Interviewer: What is the target, and where is its site?

Designer: It is a DUF4174 domain-containing protein from Alphaproteobacteria, possibly just one domain of it. The site spans several strands and their neighbouring loops. Every structure and binding effect here is computed, and none is measured.

Interviewer: The target reads: MLGLAAVVAGPVLAQKTAPQGWLLQEQVMSGINDLTLAWYAPGSGDVLAAFNCQKGYSDVVFTAYTDRPKAGTKAAKLALKNGMQHVVMEAISGDMHGRYSVGGITSFQSELVDLLKGPFTILVDGVEVGRFSTTTAQKEFDRIIAACPPRAARN

The starting minibinder, 69 residues long, reads: MPRPPRPSTPRQAVASLMRRIVATYYQVNPDAPPPDPELERLLEAYERGEIDLTDDDQAVLLAAMTRPR

Here is the predicted structure of the unmutated complex.
């Protein structure tokens, strides 16, 4: 039975299916609980957007994955927008395995939390790259928002 | 303290964001090749002021994650 250990090591498929829509993944690495809430495109399974934070810390990394822009341009701004709210971040961008990644840092302050209660648009340098909704993932969004509360303002 | 320290300089903030973008990438792409060990060395040199990260250097550092095995 030595040759079968990897093949019959139990139901591996029950842990991960081909996801679509929002999926919350939690990992503990070196005592830090890392939460990633990502949108997986139906069909391809490509990730198009992700929120990441570490439990108990206020910093939220938001990343969009897009087609590479034309040569000589580099994305500098990343935003989430709806009719009332406009959350803007300075961005770092570059290629990662043939996908153009645009990432910034924000926090779950009230403006962003309110934005995430409904549909929103992702903008890269003012250009819409995707539209998303949270209605199928309310519990997942509630969990990551609660895990990473914003810093209290002081003055 | 078990939590990572907050960045205290502008260079530390950039390096922290890059590390977080890379970590997020590996959470959503668990089968990706492991990152180049040189990436962490370059980020540490940047934090110490021994090198600068231009827009091109940032792209090069992020692309190092995608080197074929």
């Amino acid at each position: 039975m030595l040759g079968l250990a990897a093949v019959v090591a139990g139901p591996v498929l029950a842990q991960k299916t081909a996801p679509q829509g929002w999926l919350l993944q939690e990992q503990v690495m070196s005592g830090i609980n890392d939460l990633t809430l990502a949108w997986y495109a139906p069909g391809s399974g490509d990730v198009l957007a992700a929120f990441n934070c570490q439990k108990g810390y206020s910093d939220v990394v938001f990343t969009a994955y897009t087609d590479r822009p034309k040569a000589g341009t580099k994305a500098a701004k990343l935003a989430l927008k709806n009719g009332m709210q406009h959350v803007v971040m300075e961005a770092i961008s570059g290629d990662m395995h043939g996908r153009y990644s645009v990432g910034g840092i924000t926090s779950f302050q009230s403006e962003l939390v309110d934005l995430l209660k409904g549909p929103f648009t992702i903008l890269v340098d003012g250009v819409e790259v995707g539209r998303f909704s949270t209605t199928t993932a309310q519990k997942e969004f509630d969990r990551i928002i609660a895990a990473c509360p914003p810093r209290a303002a002081r003055n | 303290m078990p939590r990572p320290p907050r960045p205290s300089t502008p260079r530390q903030a950039v390096a922290s964001l890059m590390r977080r973008i890379v970590a997020t990438y590996y959470q959503v792409n668990p089968d990706a090749p492991p990152p180049d060990p040189e990436l962490e060395r370059l980020l540490e040199a940047y934090e110490r002021g021994e090198i600068d990260l231009t827009d091109d250097d940032q792209a090069v550092l992020l692309a190092a994650m995608t080197r074929p095995r």

Each mutant is a binder edited from the incumbent, the best design so far, and compared with it. What does Gln27 to Arg do?

Designer: Predicted binding is essentially unchanged. Neither the start nor this first-helix mutant settles reliably on the target, so there are no contacts to interpret.

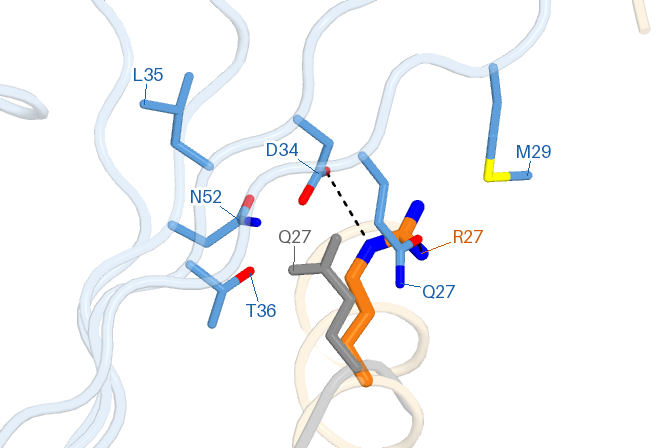
Gln27 to Arg near target Gln27, Asp34 and Thr36, with the old side chain gray, the new one orange and target residues blue. Here and below, any dashes link polar atoms that lie close in one sampled model; a bond that most other predictions lack is treated as absent in the text.

Interviewer: And Tyr25 to Phe, Met65 to Phe and Pro68 to Arg together?

Designer: They make no real difference to predicted binding. The binder's placement remains uncertain.

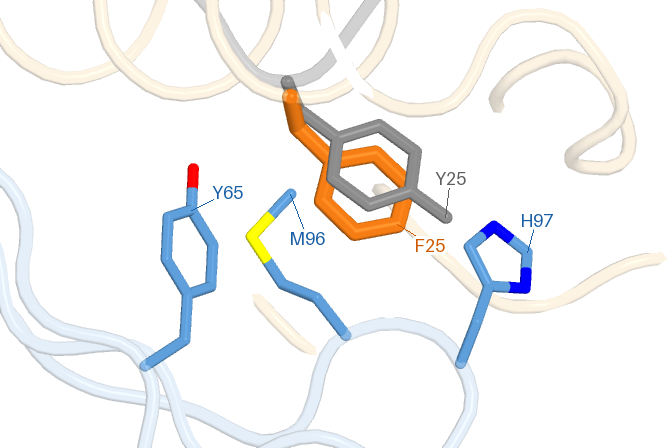
Tyr25 to Phe beside target Tyr65, Met96 and His97.

Interviewer: How about Arg6 to Gln, Ile21 to Ala and Tyr25 to Phe?

Designer: That set is predicted to weaken binding. Alanine offers less hydrophobic surface than isoleucine, but without a dependable pose the cause is open.

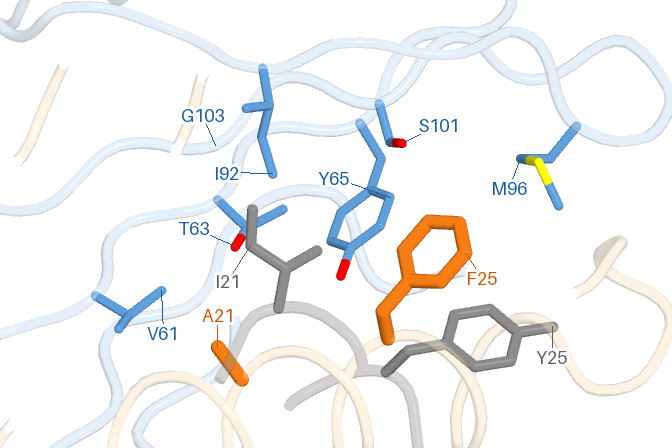
Ile21 to Ala and Tyr25 to Phe near target Thr63, Ile92 and Met96.

Interviewer: Glu40 to Ile, Gln58 to Leu and Val60 to Arg?

Designer: Predicted binding stays about level. These edits to the second and third helices leave the docking unresolved.

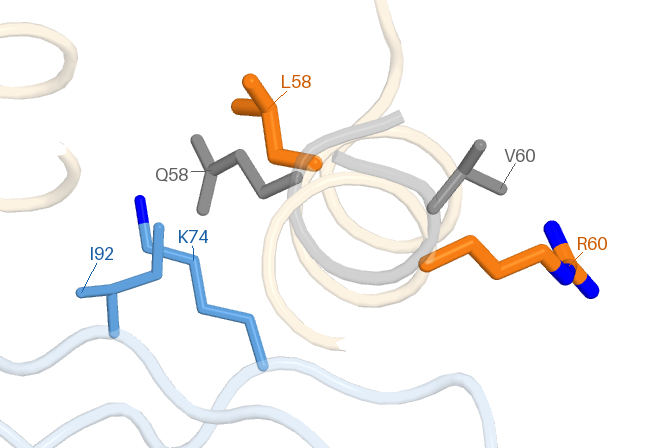
Gln58 to Leu and Val60 to Arg, with target Lys74 and Ile92.

Interviewer: What about Arg20 to His alone?

Designer: It is predicted to weaken binding, so the start remains the incumbent. Histidine is shorter and mostly uncharged, though no trustworthy contacts show why that matters.

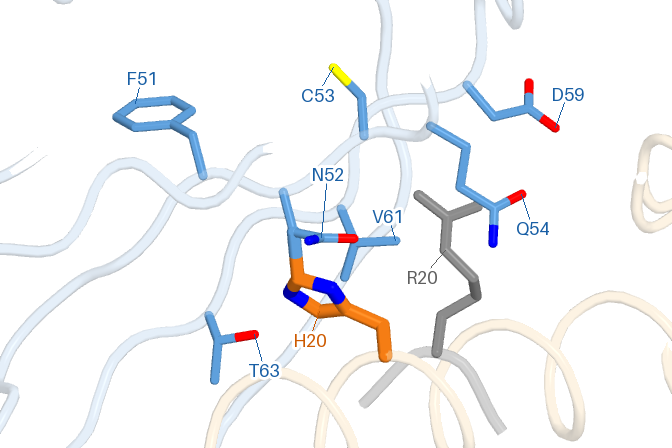
Arg20 to His near target Asn52, Asp59 and Val61.

Interviewer: Suppose Val14 to Leu joins Tyr25 to Phe and Pro68 to Arg.

Designer: This mutant is predicted to strengthen binding and becomes the incumbent. A definite pose appears, with binder Leu14 against target Ile92 and binder Phe25 against target Met96 and His97. Binder Arg68 finds no lasting partner. The Phe25 and Arg68 edits brought no gain alongside Phe65, so leucine's longer hydrophobic reach may matter, although it is not isolated.

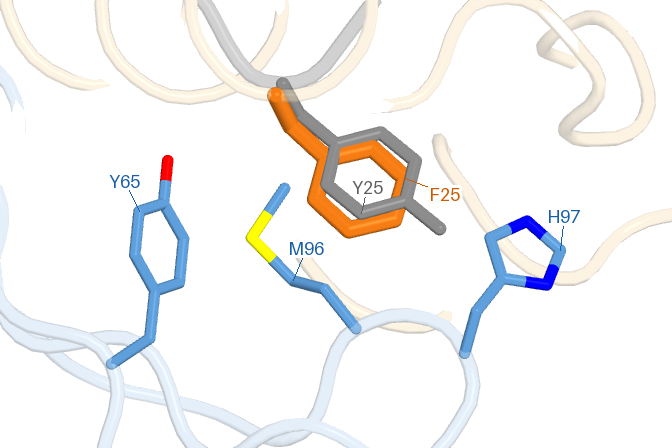
Tyr25 to Phe with target Tyr65, Met96 and His97.

Interviewer: From there, Pro7 to Phe, Phe25 to Leu and Gln27 to Tyr?

Designer: They are predicted to weaken binding sharply. The pose dissolves, taking with it binder Phe25's ring contacts and binder Gln27's hydrogen bond to target Asp34. Any of the edits could contribute.

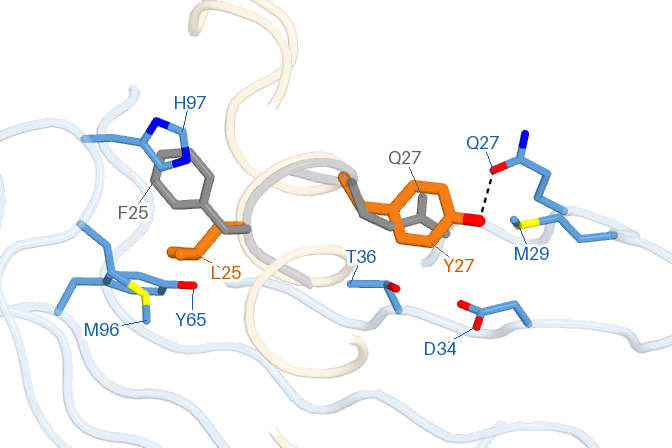
Gln27 to Tyr and Phe25 to Leu near target Asp34, Thr36, Met96 and His97.

Interviewer: And Glu47 to Arg by itself?

Designer: The charge reversal is predicted to weaken binding, and the placement becomes unreliable. Binder Glu47, in the second helix, has no consistent target partner, so contacts do not explain this.

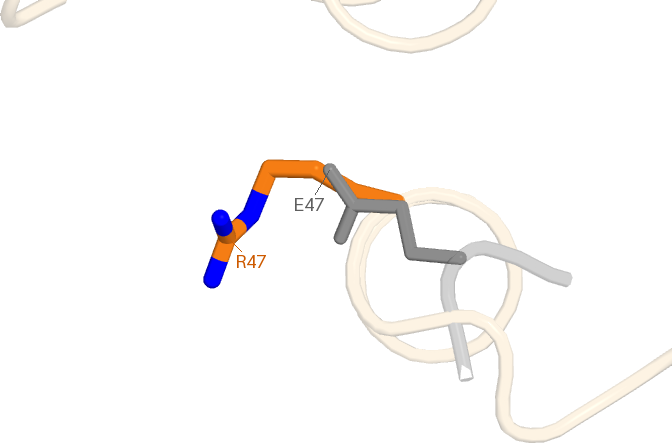
Glu47 to Arg laid onto the earlier pose, with no target residue close enough to draw.

Interviewer: What of Arg6 to Trp, Ile21 to Thr and Pro33 to Leu?

Designer: These are predicted to weaken binding, again leaving no clear pose. In the incumbent, binder Arg6 touches target Arg151, binder Pro33 meets target His97, and binder Ile21 sits against target Ile92, Met96 and Gly103. Polar threonine may suit that greasy patch poorly, but the effects cannot be separated.

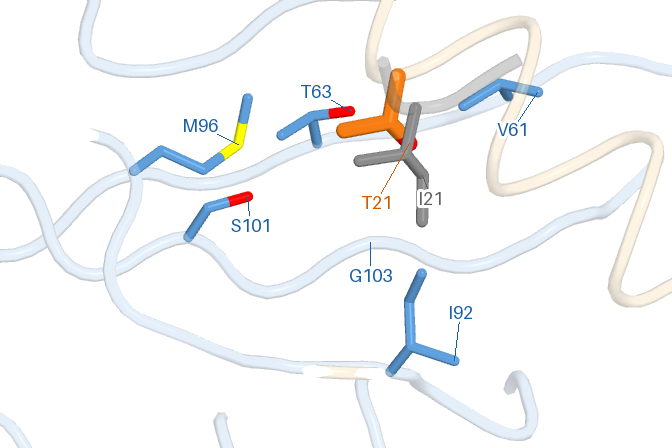
Ile21 to Thr near target Ile92, Met96 and Gly103.

Interviewer: Ala23 to Met, Glu47 to Arg, Gln58 to Leu and Met65 to Phe?

Designer: The combination is predicted to strengthen binding, and all four are carried forward. The pose shifts. Unlike the methionine, binder Phe65 lies along target Ile92, Ser93, Gly94 and Met96, with a backbone hydrogen bond to Asp95. A flat ring plausibly suits the surface that glycine leaves exposed. Binder Arg47 reaches target Met29, while binder Met23 and Leu58 stay free.

Binder Tyr26 also gains a hydrogen bond to target His97, and binder Asp56 loses its salt bridge to target Lys74. Since Arg47 alone was unfavorable, context evidently matters.

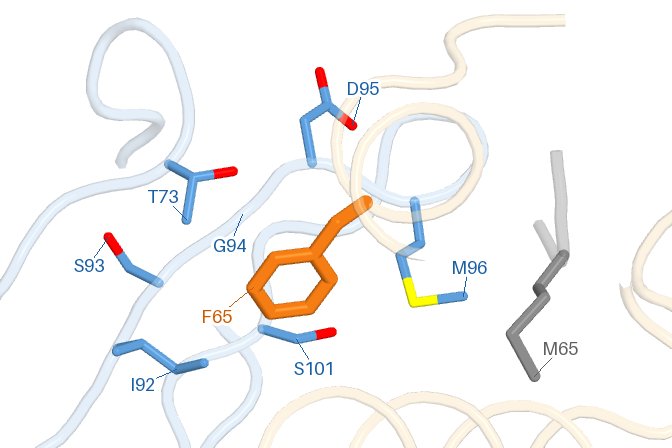
Met65 to Phe, with the old binder laid onto the new pose, beside target Ile92, Gly94, Asp95 and Met96.

Interviewer: How does Val28 to Tyr fare?

Designer: It is predicted to weaken binding greatly. Binder Val28 nestles among target Ala38, Val47 and Tyr65, with a backbone hydrogen bond to Tyr40. No stable pose survives with tyrosine, which is probably too bulky for that space.

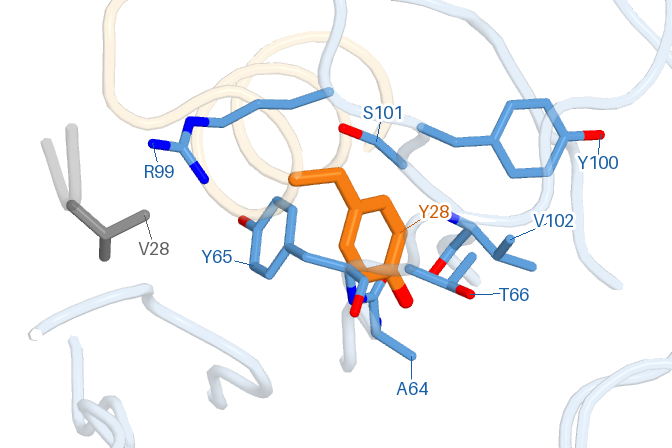
Val28 to Tyr laid onto the earlier pose, near target Tyr65, Arg99 and Ser101.

Interviewer: And Gln27 to Tyr on its own?

Designer: Predicted binding hardly moves, and the incumbent stays. The binder's glutamine hydrogen-bonds to target Asp34 and Thr36, whereas tyrosine leans on target Gln27 and Asp34. Ring contact may compensate for the lost bonds.

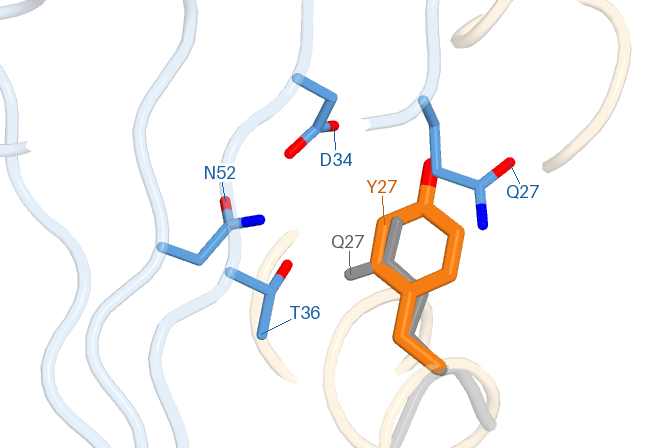
Gln27 to Tyr with target Gln27, Asp34 and Thr36.

Interviewer: Ile21 to Met, Val22 to Arg and Met23 to Ile?

Designer: This trio is predicted to weaken binding severely, and the docking becomes uncertain. Binder Ile21 had touched target Ile92 and Gly103, and binder Val22 had touched target Met96. A floppier side chain and a new charge could both disturb that hydrophobic face.

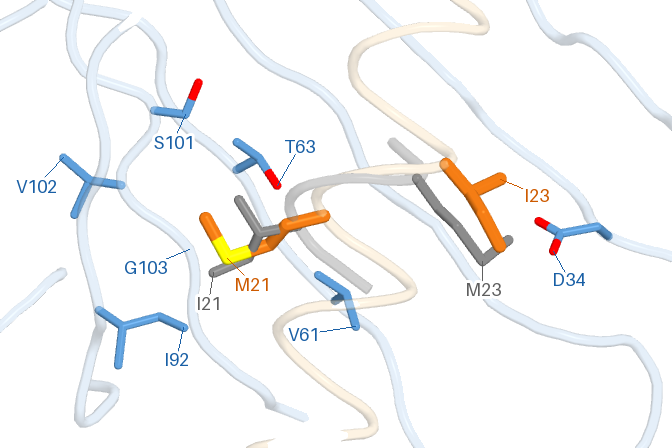
Ile21 to Met and Met23 to Ile, with target Asp34, Thr63, Ile92 and Gly103.

Interviewer: What happens with Arg19 to Ile, Thr24 to Ile and Leu53 to Tyr?

Designer: They are predicted to strengthen binding substantially, giving a new incumbent. Binder Thr24 only grazed the strands, but Ile24 rests on target Asn52, Val61 and Thr63. Replacing a hydroxyl with a larger hydrocarbon group probably improves the fit, though the edit is not tested alone. Binder positions 19 and 53 stay out of contact. Elsewhere, binder Ile21 gains target Thr63 and binder Arg68 gains target Asp95, while binder Val22 leaves target Met96.

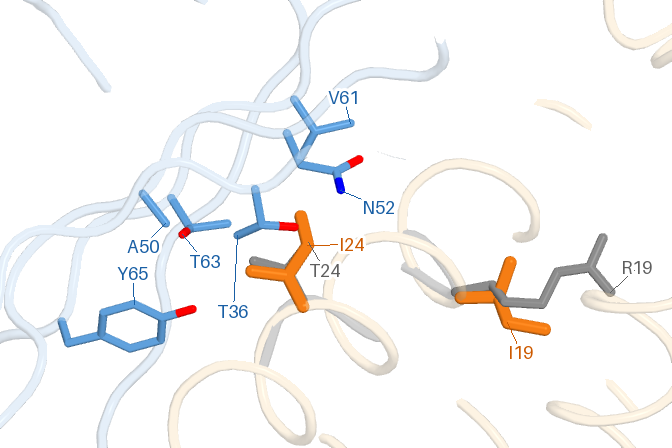
Thr24 to Ile and Arg19 to Ile, with target Asn52, Val61 and Thr63.

Interviewer: Met23 to Gly, Arg67 to Phe and Arg68 to Gln?

Designer: Together they are predicted to weaken binding. The binder's tail loses backbone hydrogen bonds from position 67 to target Asp95 and His97, and from position 68 to target Gly98. Such bonds need no particular side chain, so the tail has probably moved. Binder Gly23 also gives up methionine's contact with target Met29 and may loosen the helix.

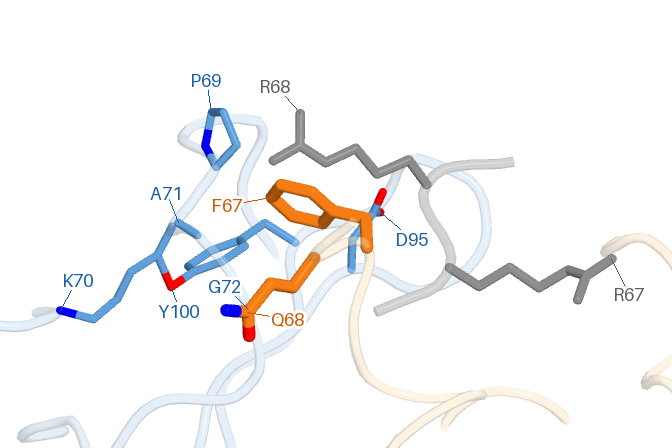
Arg68 to Gln and Arg67 to Phe, with the old binder laid onto the new pose, near target Pro69, Asp95 and Tyr100.

Interviewer: What does Ala15 to Leu do?

Designer: It is predicted to strengthen binding and is kept. Contacts do not explain why: neither side chain holds onto the target, and binder Ile21 even loses touch with target Ile92. Leucine might steady the binder's own fold.

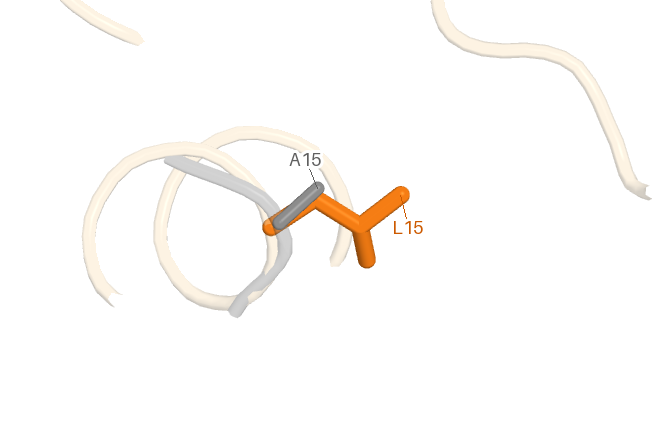
Ala15 to Leu, with no target residue near enough to draw.

Interviewer: Pro2 to Ile, Arg6 to Tyr and Arg68 to Gln?

Designer: This mutant is predicted to weaken binding. Binder Tyr6 gains a hydrogen bond to target Ser58 but forfeits arginine's salt bridge to target Asp59. Binder Gln68 keeps the backbone bond to target Gly98 but cannot form a salt bridge with target Asp95. Those charge pairs may outweigh repulsion from nearby target Arg151 and Arg68. Binder position 2 stays unengaged.

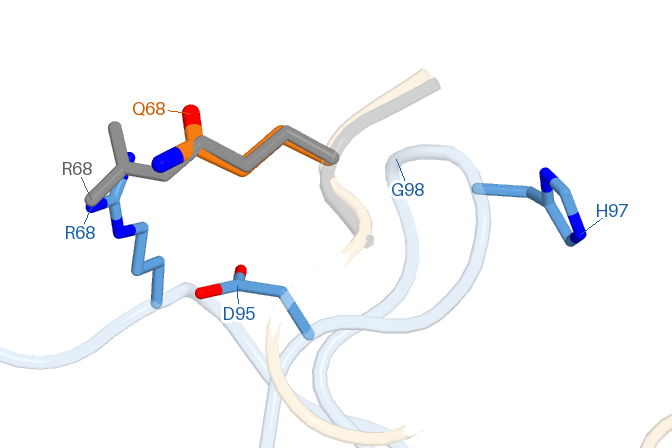
Arg68 to Gln with target Arg68, Asp95, His97 and Gly98.

Interviewer: And Arg6 to Asp, Ile21 to Leu, Phe25 to Leu and Ala32 to Pro?

Designer: They are predicted to weaken binding by a wide margin. Binder Asp6 loses the salt bridge to target Asp59, and binder Leu21 trades target Thr63 for Ile92 and Met96. Binder Leu25 and Pro32 both lose target His97. The leucines still make contacts, which suggests that shape matters beyond hydrophobicity, though no single edit can be blamed.

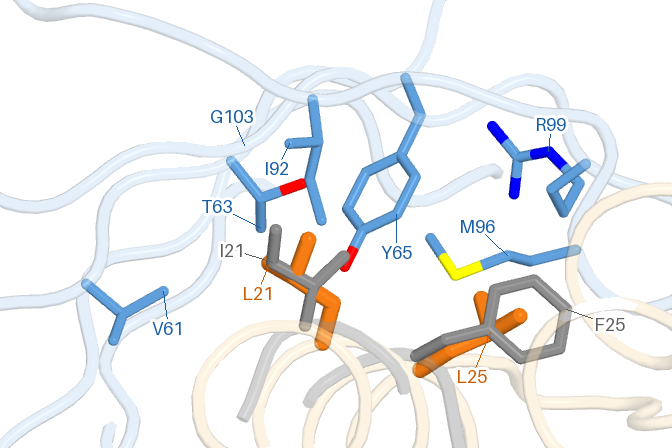
Ile21 to Leu and Phe25 to Leu near target Thr63, Ile92, Met96 and Arg99.

Interviewer: Which design comes out best overall?

Designer: The Ala15 to Leu mutant, which is predicted to strengthen binding greatly over the start and has a well-defined modelled interface. It carries Leu14, Leu15, Ile19, Met23, Ile24, Phe25, Arg47, Tyr53, Leu58, Phe65 and Arg68.

Its sequence is: MPRPPRPSTPRQALLSLMIRIVMIFYQVNPDAPPPDPELERLLEAYRRGEIDYTDDDLAVLLAAFTRRR

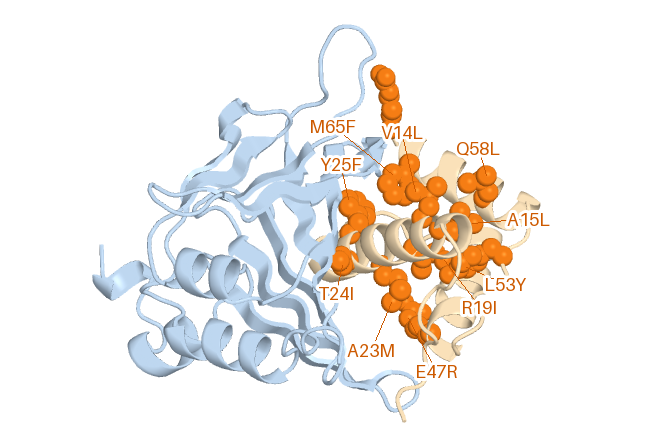
The final complex, with the target pale blue, the binder pale orange and side chains that differ from the start as orange spheres.

Interviewer: So what does this target want from a binder?

Designer: The predictions favor a hydrophobic helix face across the strands. Binder Leu14, Leu17, Met18, Ile21 and Ile24 cover the patch around target Val61, Thr63 and Ile92. Aromatic rings at binder positions 25 and 65 flank target Met96, and a compact valine at binder position 28 fits beside target Val47 and Tyr65.

Around that core, they favor binder Arg20 hydrogen-bonding to target Asn52, and arginines at binder positions 6 and 68 pairing with target Asp59 and Asp95. The binder's tail lies with its backbone bonded to target Asp95, His97 and Gly98. Binder position 27 accepts glutamine or tyrosine.

They argue most directly against tyrosine at binder position 28 and, in the starting design, histidine at 20. Replacing binder Ile21 or Arg6, swapping Phe25 for leucine, or changing Arg68 to glutamine also looks unfavorable, though that evidence comes only from combined edits.